A tyrosine on one of the target's strands is our landmark, set among other aromatic rings and bordered by lysine-bearing loops. The target is a Retron Se72 family effector protein from Betaproteobacteria, possibly just one domain of it, and our binder is a helical minibinder of 92 residues. Every structure here is a model, and computation, not measurement, decides whether a change helps binding, hurts it or leaves it alone.

Here is the target: MAEVLTGRSVGVIRCYYPLKGYGFIRRLKGKDVFFYRSDASGEEMLFDGAQVSFILQEENKGPRAFEIERIG

And here is the starting binder: SNMSIKEMMEEVFRLAEEEPDELGDMMEELADRAKNKKEAKEIRDLGRDYLEQAEEMEEEGEIDEEAFGSLATAFHDLFELIAEEYPELEED

Computed backbone of the complex, before any changes:
């Protein structure tokens, strides 16, 4: 898959809380991945079910997504 | 239960701002259903920590996004676990 070859992870936005500025991405396997709005390319793509690619990093408090981009 | 994780999280946000005693009641109910005292304490601590953070931010007038993000992650993980491992705890 092209995303595996690029080192990027893929998932779908499970929820986004606009007043809080963060949300969670659902993956096929593993726990949901936290993200800040500031790490997404645009707020308009942050709707439930949107397909995204991102850079996954493990942090002290769990997985976090960076450089989030809309797929399709 | 018919409530999604998103709906449960939005209720946490609302209760913390508008009805903090009700959030405390919700956390006590969840803690009463915990498998052991350690989990019950963690659930109660989560509710208390969230309310304390919300009160501090209201007093200071600024949002500590990292602190709220960590607490929101803990709530999200709790509700995800409930939805996947204990569906019988979702009584209406």

At the outset, the binder's first helix lies against the target's Tyr17, while its fourth reaches our landmark, Tyr22, along with Phe24, Lys31 and Asp32. Each variant builds on the best design so far, and all changes are in the binder.

## Variant 1: D21E/E66D

Asp21, in the second helix, has no lasting contact with the target, and Glu66, in the fourth, only grazes target Tyr36 and Lys61. Introduce D21E/E66D and what you get is no real shift in predicted binding. The variant cannot be placed reliably on the target, though both changes preserve charge at marginal positions, which may explain the tie. We keep the starting design.

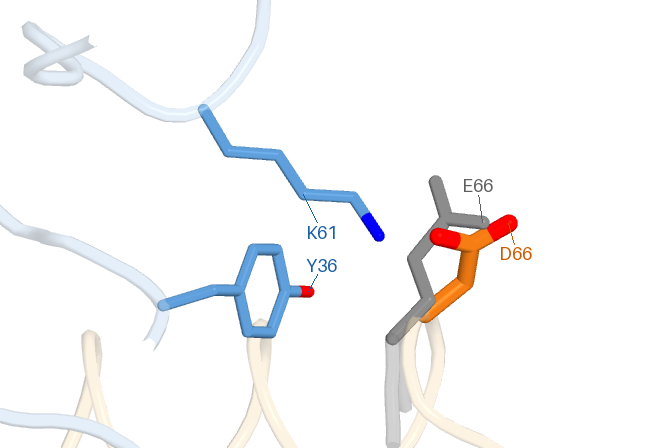
E66D, overlaid on the earlier design's pose near target Tyr36 and Lys61, with the old side chain gray, the new one orange and target residues blue. Dashes in these pictures mark polar contacts in a single prediction; a bond that most other predictions lack is treated as absent in the text.

## Variant 2: T73S/E80Q

In the fourth helix, Thr73 rests on target Phe24. Glu80 forms a salt bridge with target Arg14 but also sits near the negative Asp32. With T73S/E80Q, the binder's modelled hold tightens.

Ser73 still meets Phe24. Gln80 hydrogen-bonds to Asp32 and to the target backbone at Gly30 and Asp32, while binder Ile5 picks up Arg14. Trading a repelling charge for an amide that donates hydrogen bonds plausibly helps, though the changes are not tested apart. Both carry forward.

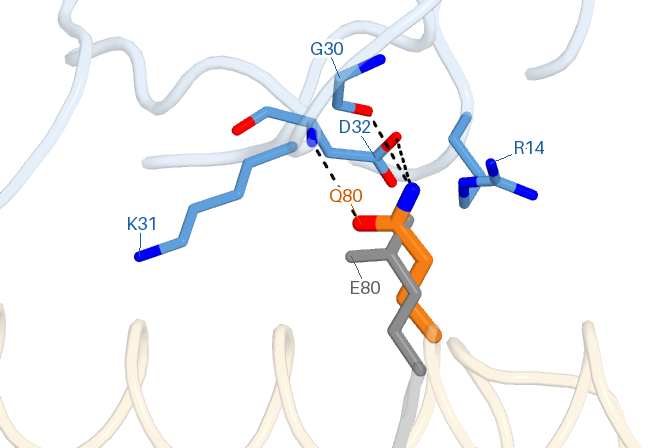
E80Q, with target Arg14, Gly30, Lys31 and Asp32.

## Variant 3: E10D

Glu10, in the first helix, leans on target Tyr17. Against the best design so far, E10D likely loses on predicted binding. No dependable pose emerges, but aspartate is a carbon shorter and may reach the ring less well. Glu10 stays.

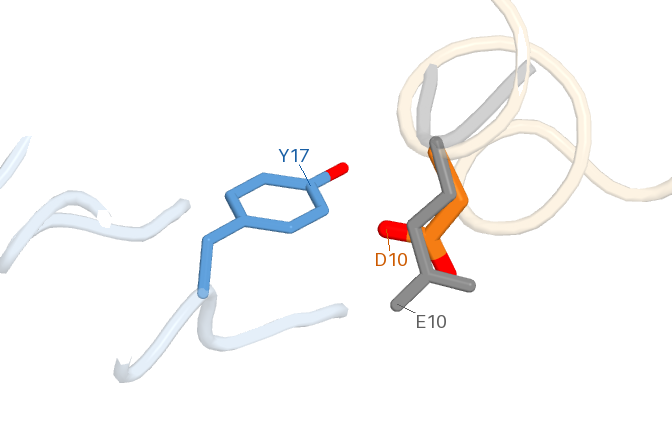
E10D, beside target Tyr17.

## Variant 4: I5L/H76S

Ile5, in the first helix, touches target Arg14. His76, in the fourth, lies against target Phe24 and Asp32 and hydrogen-bonds to the latter. The I5L/H76S variant's computed binding falls far below the best design so far, and its placement is uncertain. Serine probably cannot span what the histidine ring does, although Leu5 may contribute. We drop both.

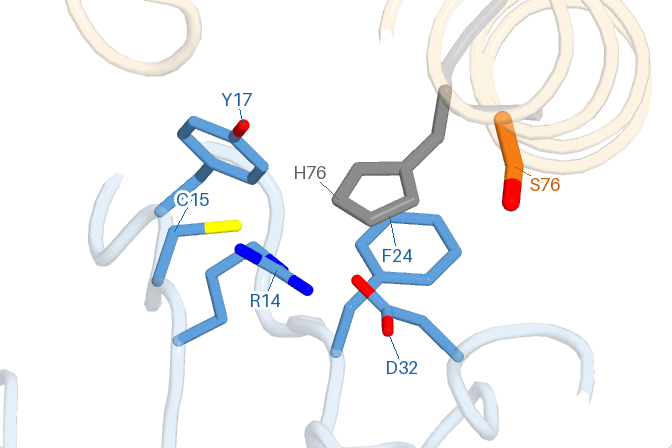
H76S, overlaid on the earlier pose among target Arg14, Cys15, Tyr17, Phe24 and Asp32.

## Variant 5: S70E/H76Y

Ser70, in the fourth helix, touches target Lys61, and His76 still bridges Phe24 and Asp32. Predicted binding after S70E/H76Y is sharply reduced, with no trustworthy pose. Tyrosine keeps a ring, but its hydroxyl lies farther out than histidine's nitrogens and may miss Asp32. Glu70 could also be responsible, and neither is kept.

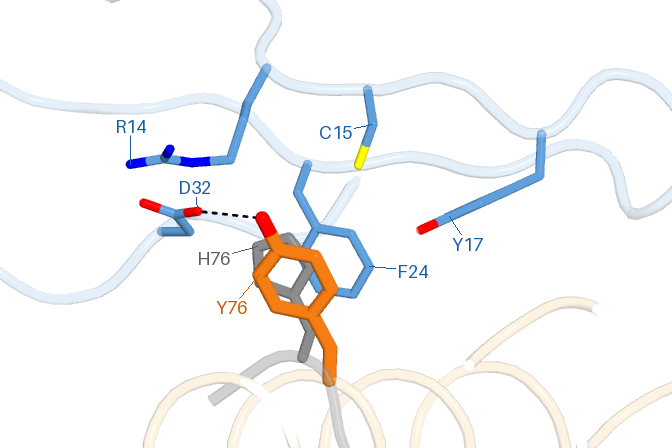
H76Y, among target Arg14, Cys15, Tyr17, Phe24 and Asp32.

## Variant 6: E10W/F13D/Q80Y

Glu10 touches target Tyr17, its helix neighbor Phe13 nestles against Tyr17, Lys20 and Tyr22, and Gln80 bonds to the target's Asp32 loop. The binder with E10W/F13D/Q80Y is predicted to underperform the best design so far by a wide margin. Without a reliable pose, we can only suspect the loss of Phe13's ring or Gln80's amide, or the added bulk. All three are discarded.

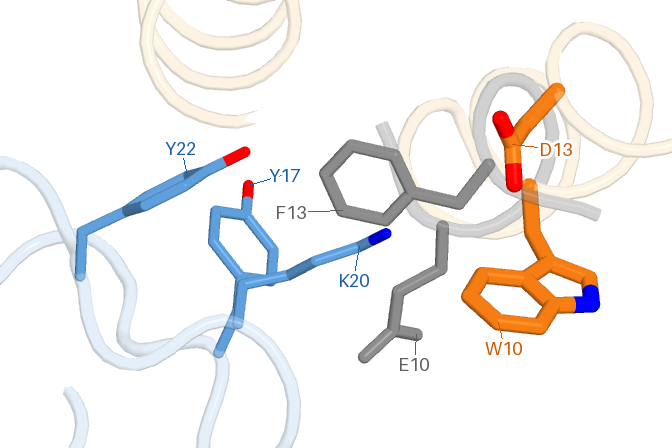
F13D and E10W, overlaid on the earlier pose near target Tyr17, Lys20 and Tyr22.

## Variant 7: E58F/D77Y

Glu58, in the third helix, has no regular partner, while Asp77, in the fourth, forms a salt bridge with target Lys31. Introduce E58F/D77Y and you get an improvement in predicted binding.

Phe58 now meets target Tyr36, Tyr77 lies against Lys31, and the whole binder shifts. Its Ile5 and Lys6 lose their packing on target Arg14, Cys15 and Tyr17. In exchange, binder Pro20 reaches target Asn60, and binder Glu55 pairs with target Lys20. Rings suit both a tyrosine and a lysine's greasy stem, but the gain may come from either change or from the new pose. We keep both.

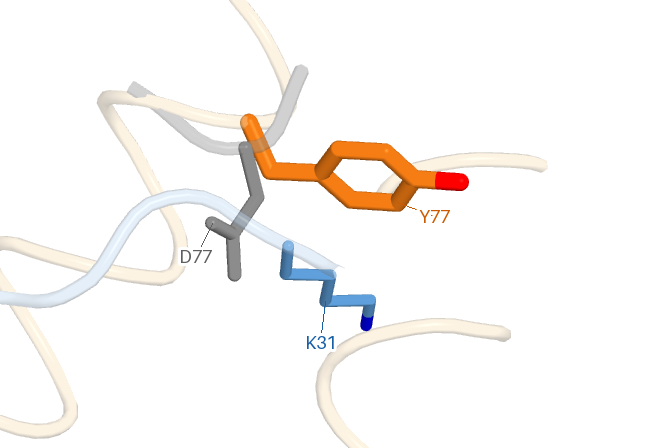
D77Y, beside target Lys31.

## Variant 8: L51I/E65L

Leu51, in the third helix, just brushes target Tyr22. Glu65, in the fourth, touches target Tyr36, makes a backbone hydrogen bond to it, and forms a salt bridge with target Arg64. With L51I/E65L, the predicted hold loosens greatly, and the pose is unresolved. Leucine cannot pair with arginine, a likely cost, though isoleucine may also fit its helix less well. We leave both behind.

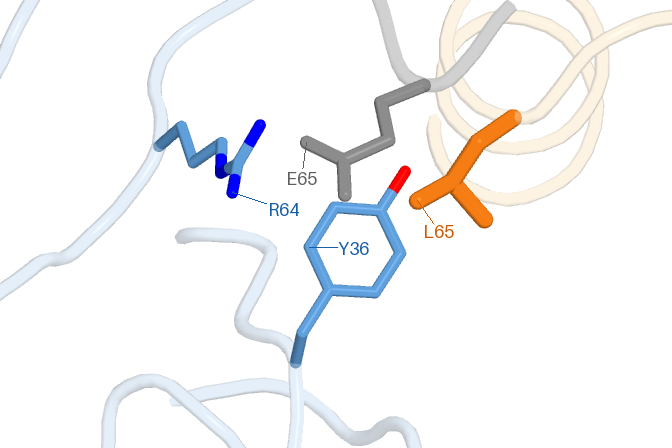
E65L, near target Tyr36 and Arg64.

## Variant 9: A16S/L51Y

Ala16, in the first helix, skims target Lys61, as Leu51 does Tyr22. Against the best design so far, A16S/L51Y likely loses on computed binding. Ser16 finds no stable contact. Tyr51 does hydrogen-bond to Tyr22, but binder Ala72 loses its packing on that ring. Perhaps the new bond costs a better contact. Neither change stays.

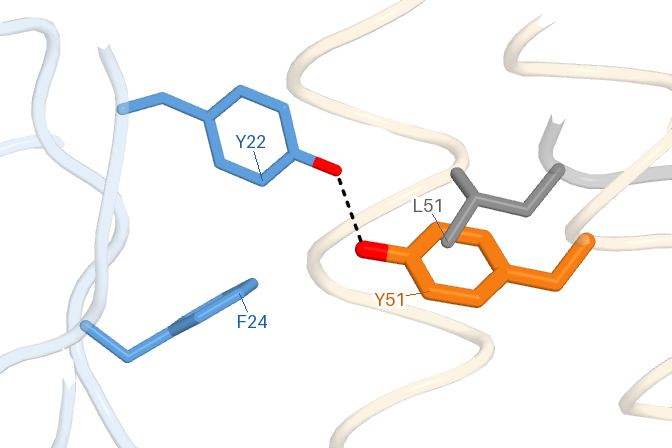
L51Y, near target Tyr22 and Phe24.

## Variant 10: D21E/M26L/E66D

Two earlier changes return, now in the shifted pose and with a companion. Asp21 touches target Asn60 and bonds to it backbone to backbone, while Met26, also in the second helix, has no persistent target contact. Glu66 forms a salt bridge with target Lys61 but lies near the target's Glu59. The D21E/M26L/E66D variant's predicted binding outperforms the best design so far.

Glu21 keeps the Asn60 contacts, and Leu26 stays off the interface. Asp66 retains Lys61 without the close approach to Glu59, so the shorter acid may ease repulsion. We cannot single it out, and all three carry forward.

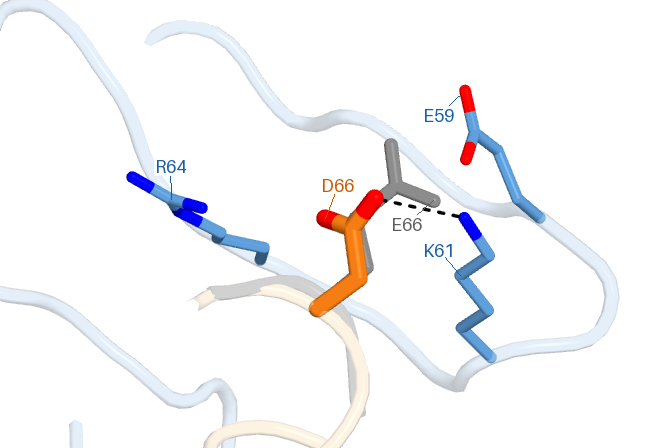
E66D, with target Glu59, Lys61 and Arg64.

## Variant 11: E55R/H76L

Glu55, in the third helix, rests on target Lys20 and Tyr22, with a salt bridge to the first and a hydrogen bond to the second. His76 remains on Phe24 and Asp32. Modelled binding after E55R/H76L is greatly reduced, and no clear pose survives. Arginine could repel Lys20, and leucine's side chain cannot hydrogen-bond to Asp32. Both are set aside.

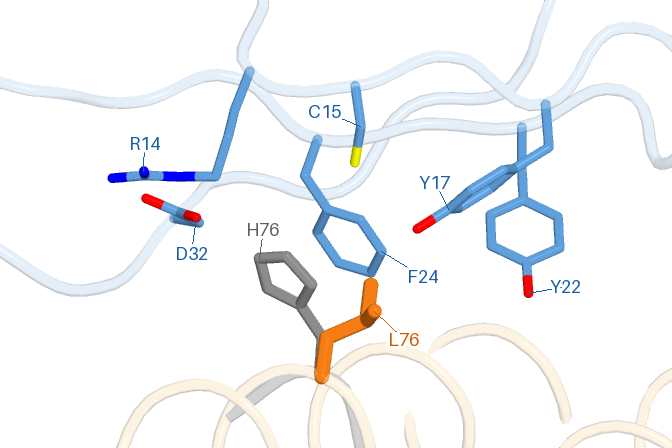
H76L, overlaid on the earlier pose among target Arg14, Cys15, Tyr17, Tyr22, Phe24 and Asp32.

## Variant 12: F68N/H76F/Y77F

Along the fourth helix, Phe68 sits against target Tyr22, Phe34 and Tyr36, His76 against Phe24 and Asp32, and Tyr77 against Lys31. The binder with F68N/H76F/Y77F is predicted to fall far short of the best design so far. Its placement is unreliable, but asparagine probably fills the aromatic patch poorly, and Phe76 lacks histidine's polar nitrogens. None of the three is kept.

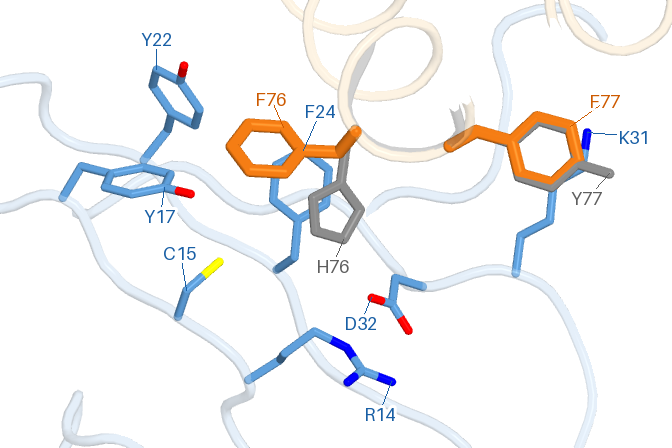
H76F and Y77F, overlaid on the earlier pose among target Arg14, Cys15, Tyr17, Tyr22, Phe24, Lys31 and Asp32.

## Variant 13: G69S

Gly69, in the fourth helix, makes only glancing contact with target Phe34 and Tyr36. Introduce G69S and predicted binding improves. Ser69 settles onto Phe34, while binder Glu65 gives up packing on target Arg64 but keeps the salt bridge. This time the credit belongs to one change. A small side chain probably fills a gap, and replacing glycine may steady the helix. Ser69 carries forward.

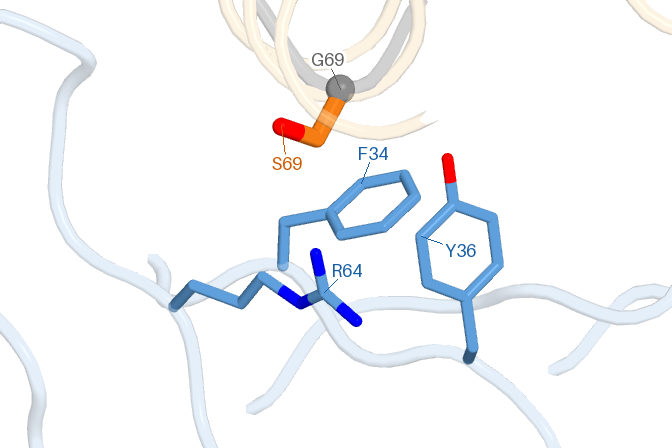
G69S, near target Phe34, Tyr36 and Arg64.

## Variant 14: E55K/E65L

Glu55 pairs with target Lys20, and Glu65 with target Arg64. With E55K/E65L, the computed hold loosens drastically, leaving no credible pose. Neither replacement can form those salt bridges, and Lys55 would face another positive charge, so either may be responsible. Both glutamates stay.

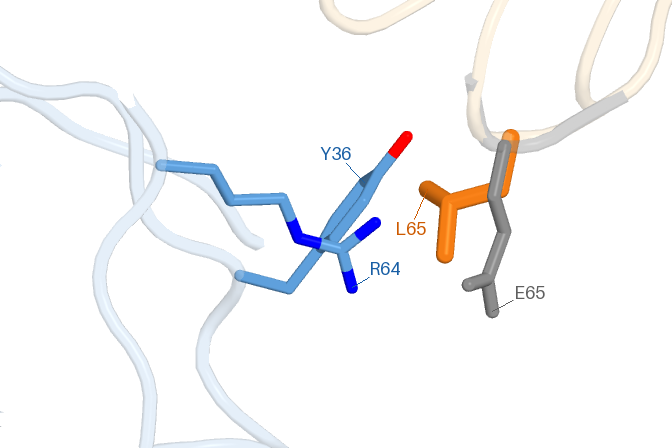
E65L, overlaid on the earlier pose near target Tyr36 and Arg64.

## Variant 15: E55F

Now only Glu55 changes, with its bonds to target Lys20 and Tyr22. Against the best design so far, E55F likely ties on predicted binding. Phe55 lies against Lys20, and the salt bridge and hydrogen bond are gone. They appear dispensable, perhaps because packing on the lysine's stem compensates. With nothing gained, we keep Glu55.

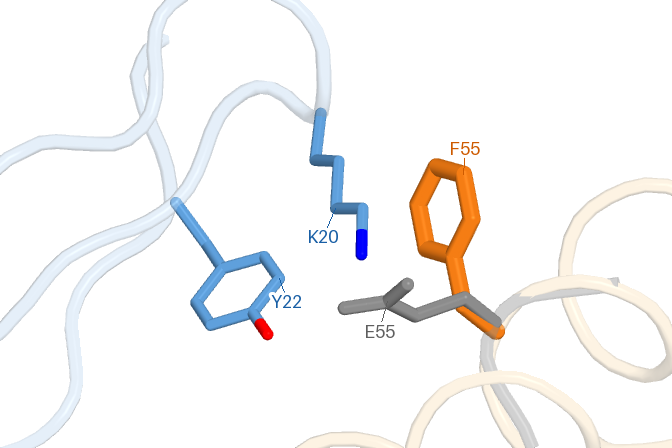
E55F, beside target Lys20 and Tyr22.

## Variant 16: E55I/E65G/Y77K

Glu55 contacts target Lys20 and Tyr22, Glu65 contacts Tyr36 and Arg64, and Tyr77 contacts Lys31. The E55I/E65G/Y77K variant's expected binding lies far below the best design so far, and its pose is in doubt. Since position 55 can do without its charge, suspicion leans toward stripping away Glu65's side chain or putting a lysine beside Lys31, though Ile55 is not cleared. We drop all three.

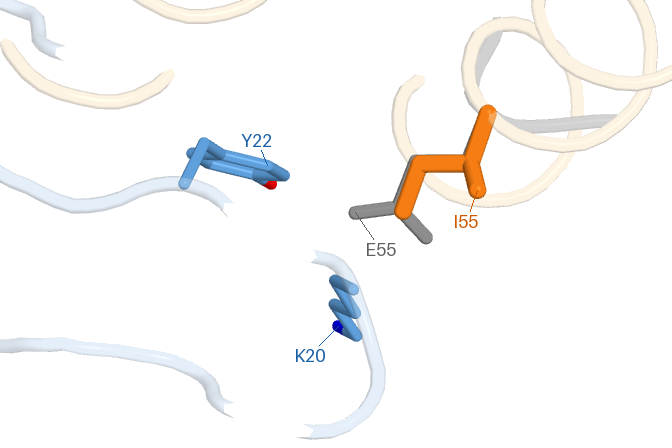
E55I, overlaid on the earlier pose near target Lys20 and Tyr22.

## Variant 17: A72L

Ala72, in the fourth helix, tucks its methyl against target Tyr22 and Phe34. The binder with A72L is predicted to underperform the best design so far severely. There is no reliable pose to inspect, but leucine probably needs more room than those rings allow. Ala72 stays.

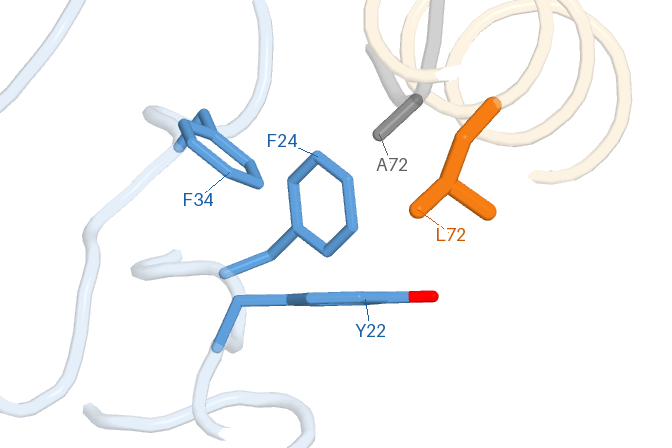
A72L, among target Tyr22, Phe24 and Phe34.

## What this target wants

The best design overall is variant 13, which carries D21E/M26L/E58F/E66D/G69S/T73S/D77Y/E80Q. It is predicted to bind far better than the starting design, and its interface is modelled with confidence.

Here is its sequence: SNMSIKEMMEEVFRLAEEEPEELGDLMEELADRAKNKKEAKEIRDLGRDYLEQAEEMFEEGEIDEDAFSSLASAFHYLFQLIAEEYPELEED

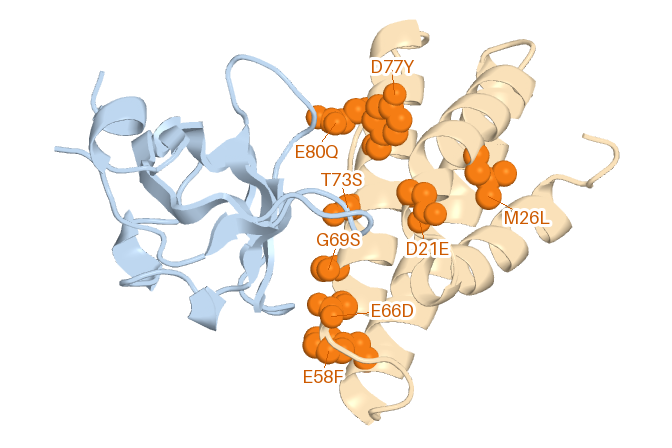
The final complex, with the target pale blue, the binder pale orange and side chains that differ from the start as orange spheres.

The predictions favor a binder whose fourth helix lies across the target's aromatic strands. Rings at binder positions 58 and 68 meet target Tyr36, with Phe68 also covering Tyr22 and Phe34. Beside them, small residues suit the close fit: serine at 69 and alanine at 72, the two preferences supported by single changes.

Toward one end, the models favor binder His76 against target Phe24 and Asp32, a neutral amide at 80 for Asp32, and tyrosine at 77 along Lys31. Toward the other, they favor acids at binder 65 and 66 for target Arg64 and Lys61, with binder Pro20, Glu21 and Ser70 holding the Asn60–Lys61 loop. Binder position 55 accepts glutamate or phenylalanine against target Lys20.

The clearest thing to avoid is bulk at 72. The predictions also discourage replacing His76 or Glu65, making position 68 small and polar, and placing positive charges opposite the target's lysines, although each of those lessons comes from variants with several changes at once.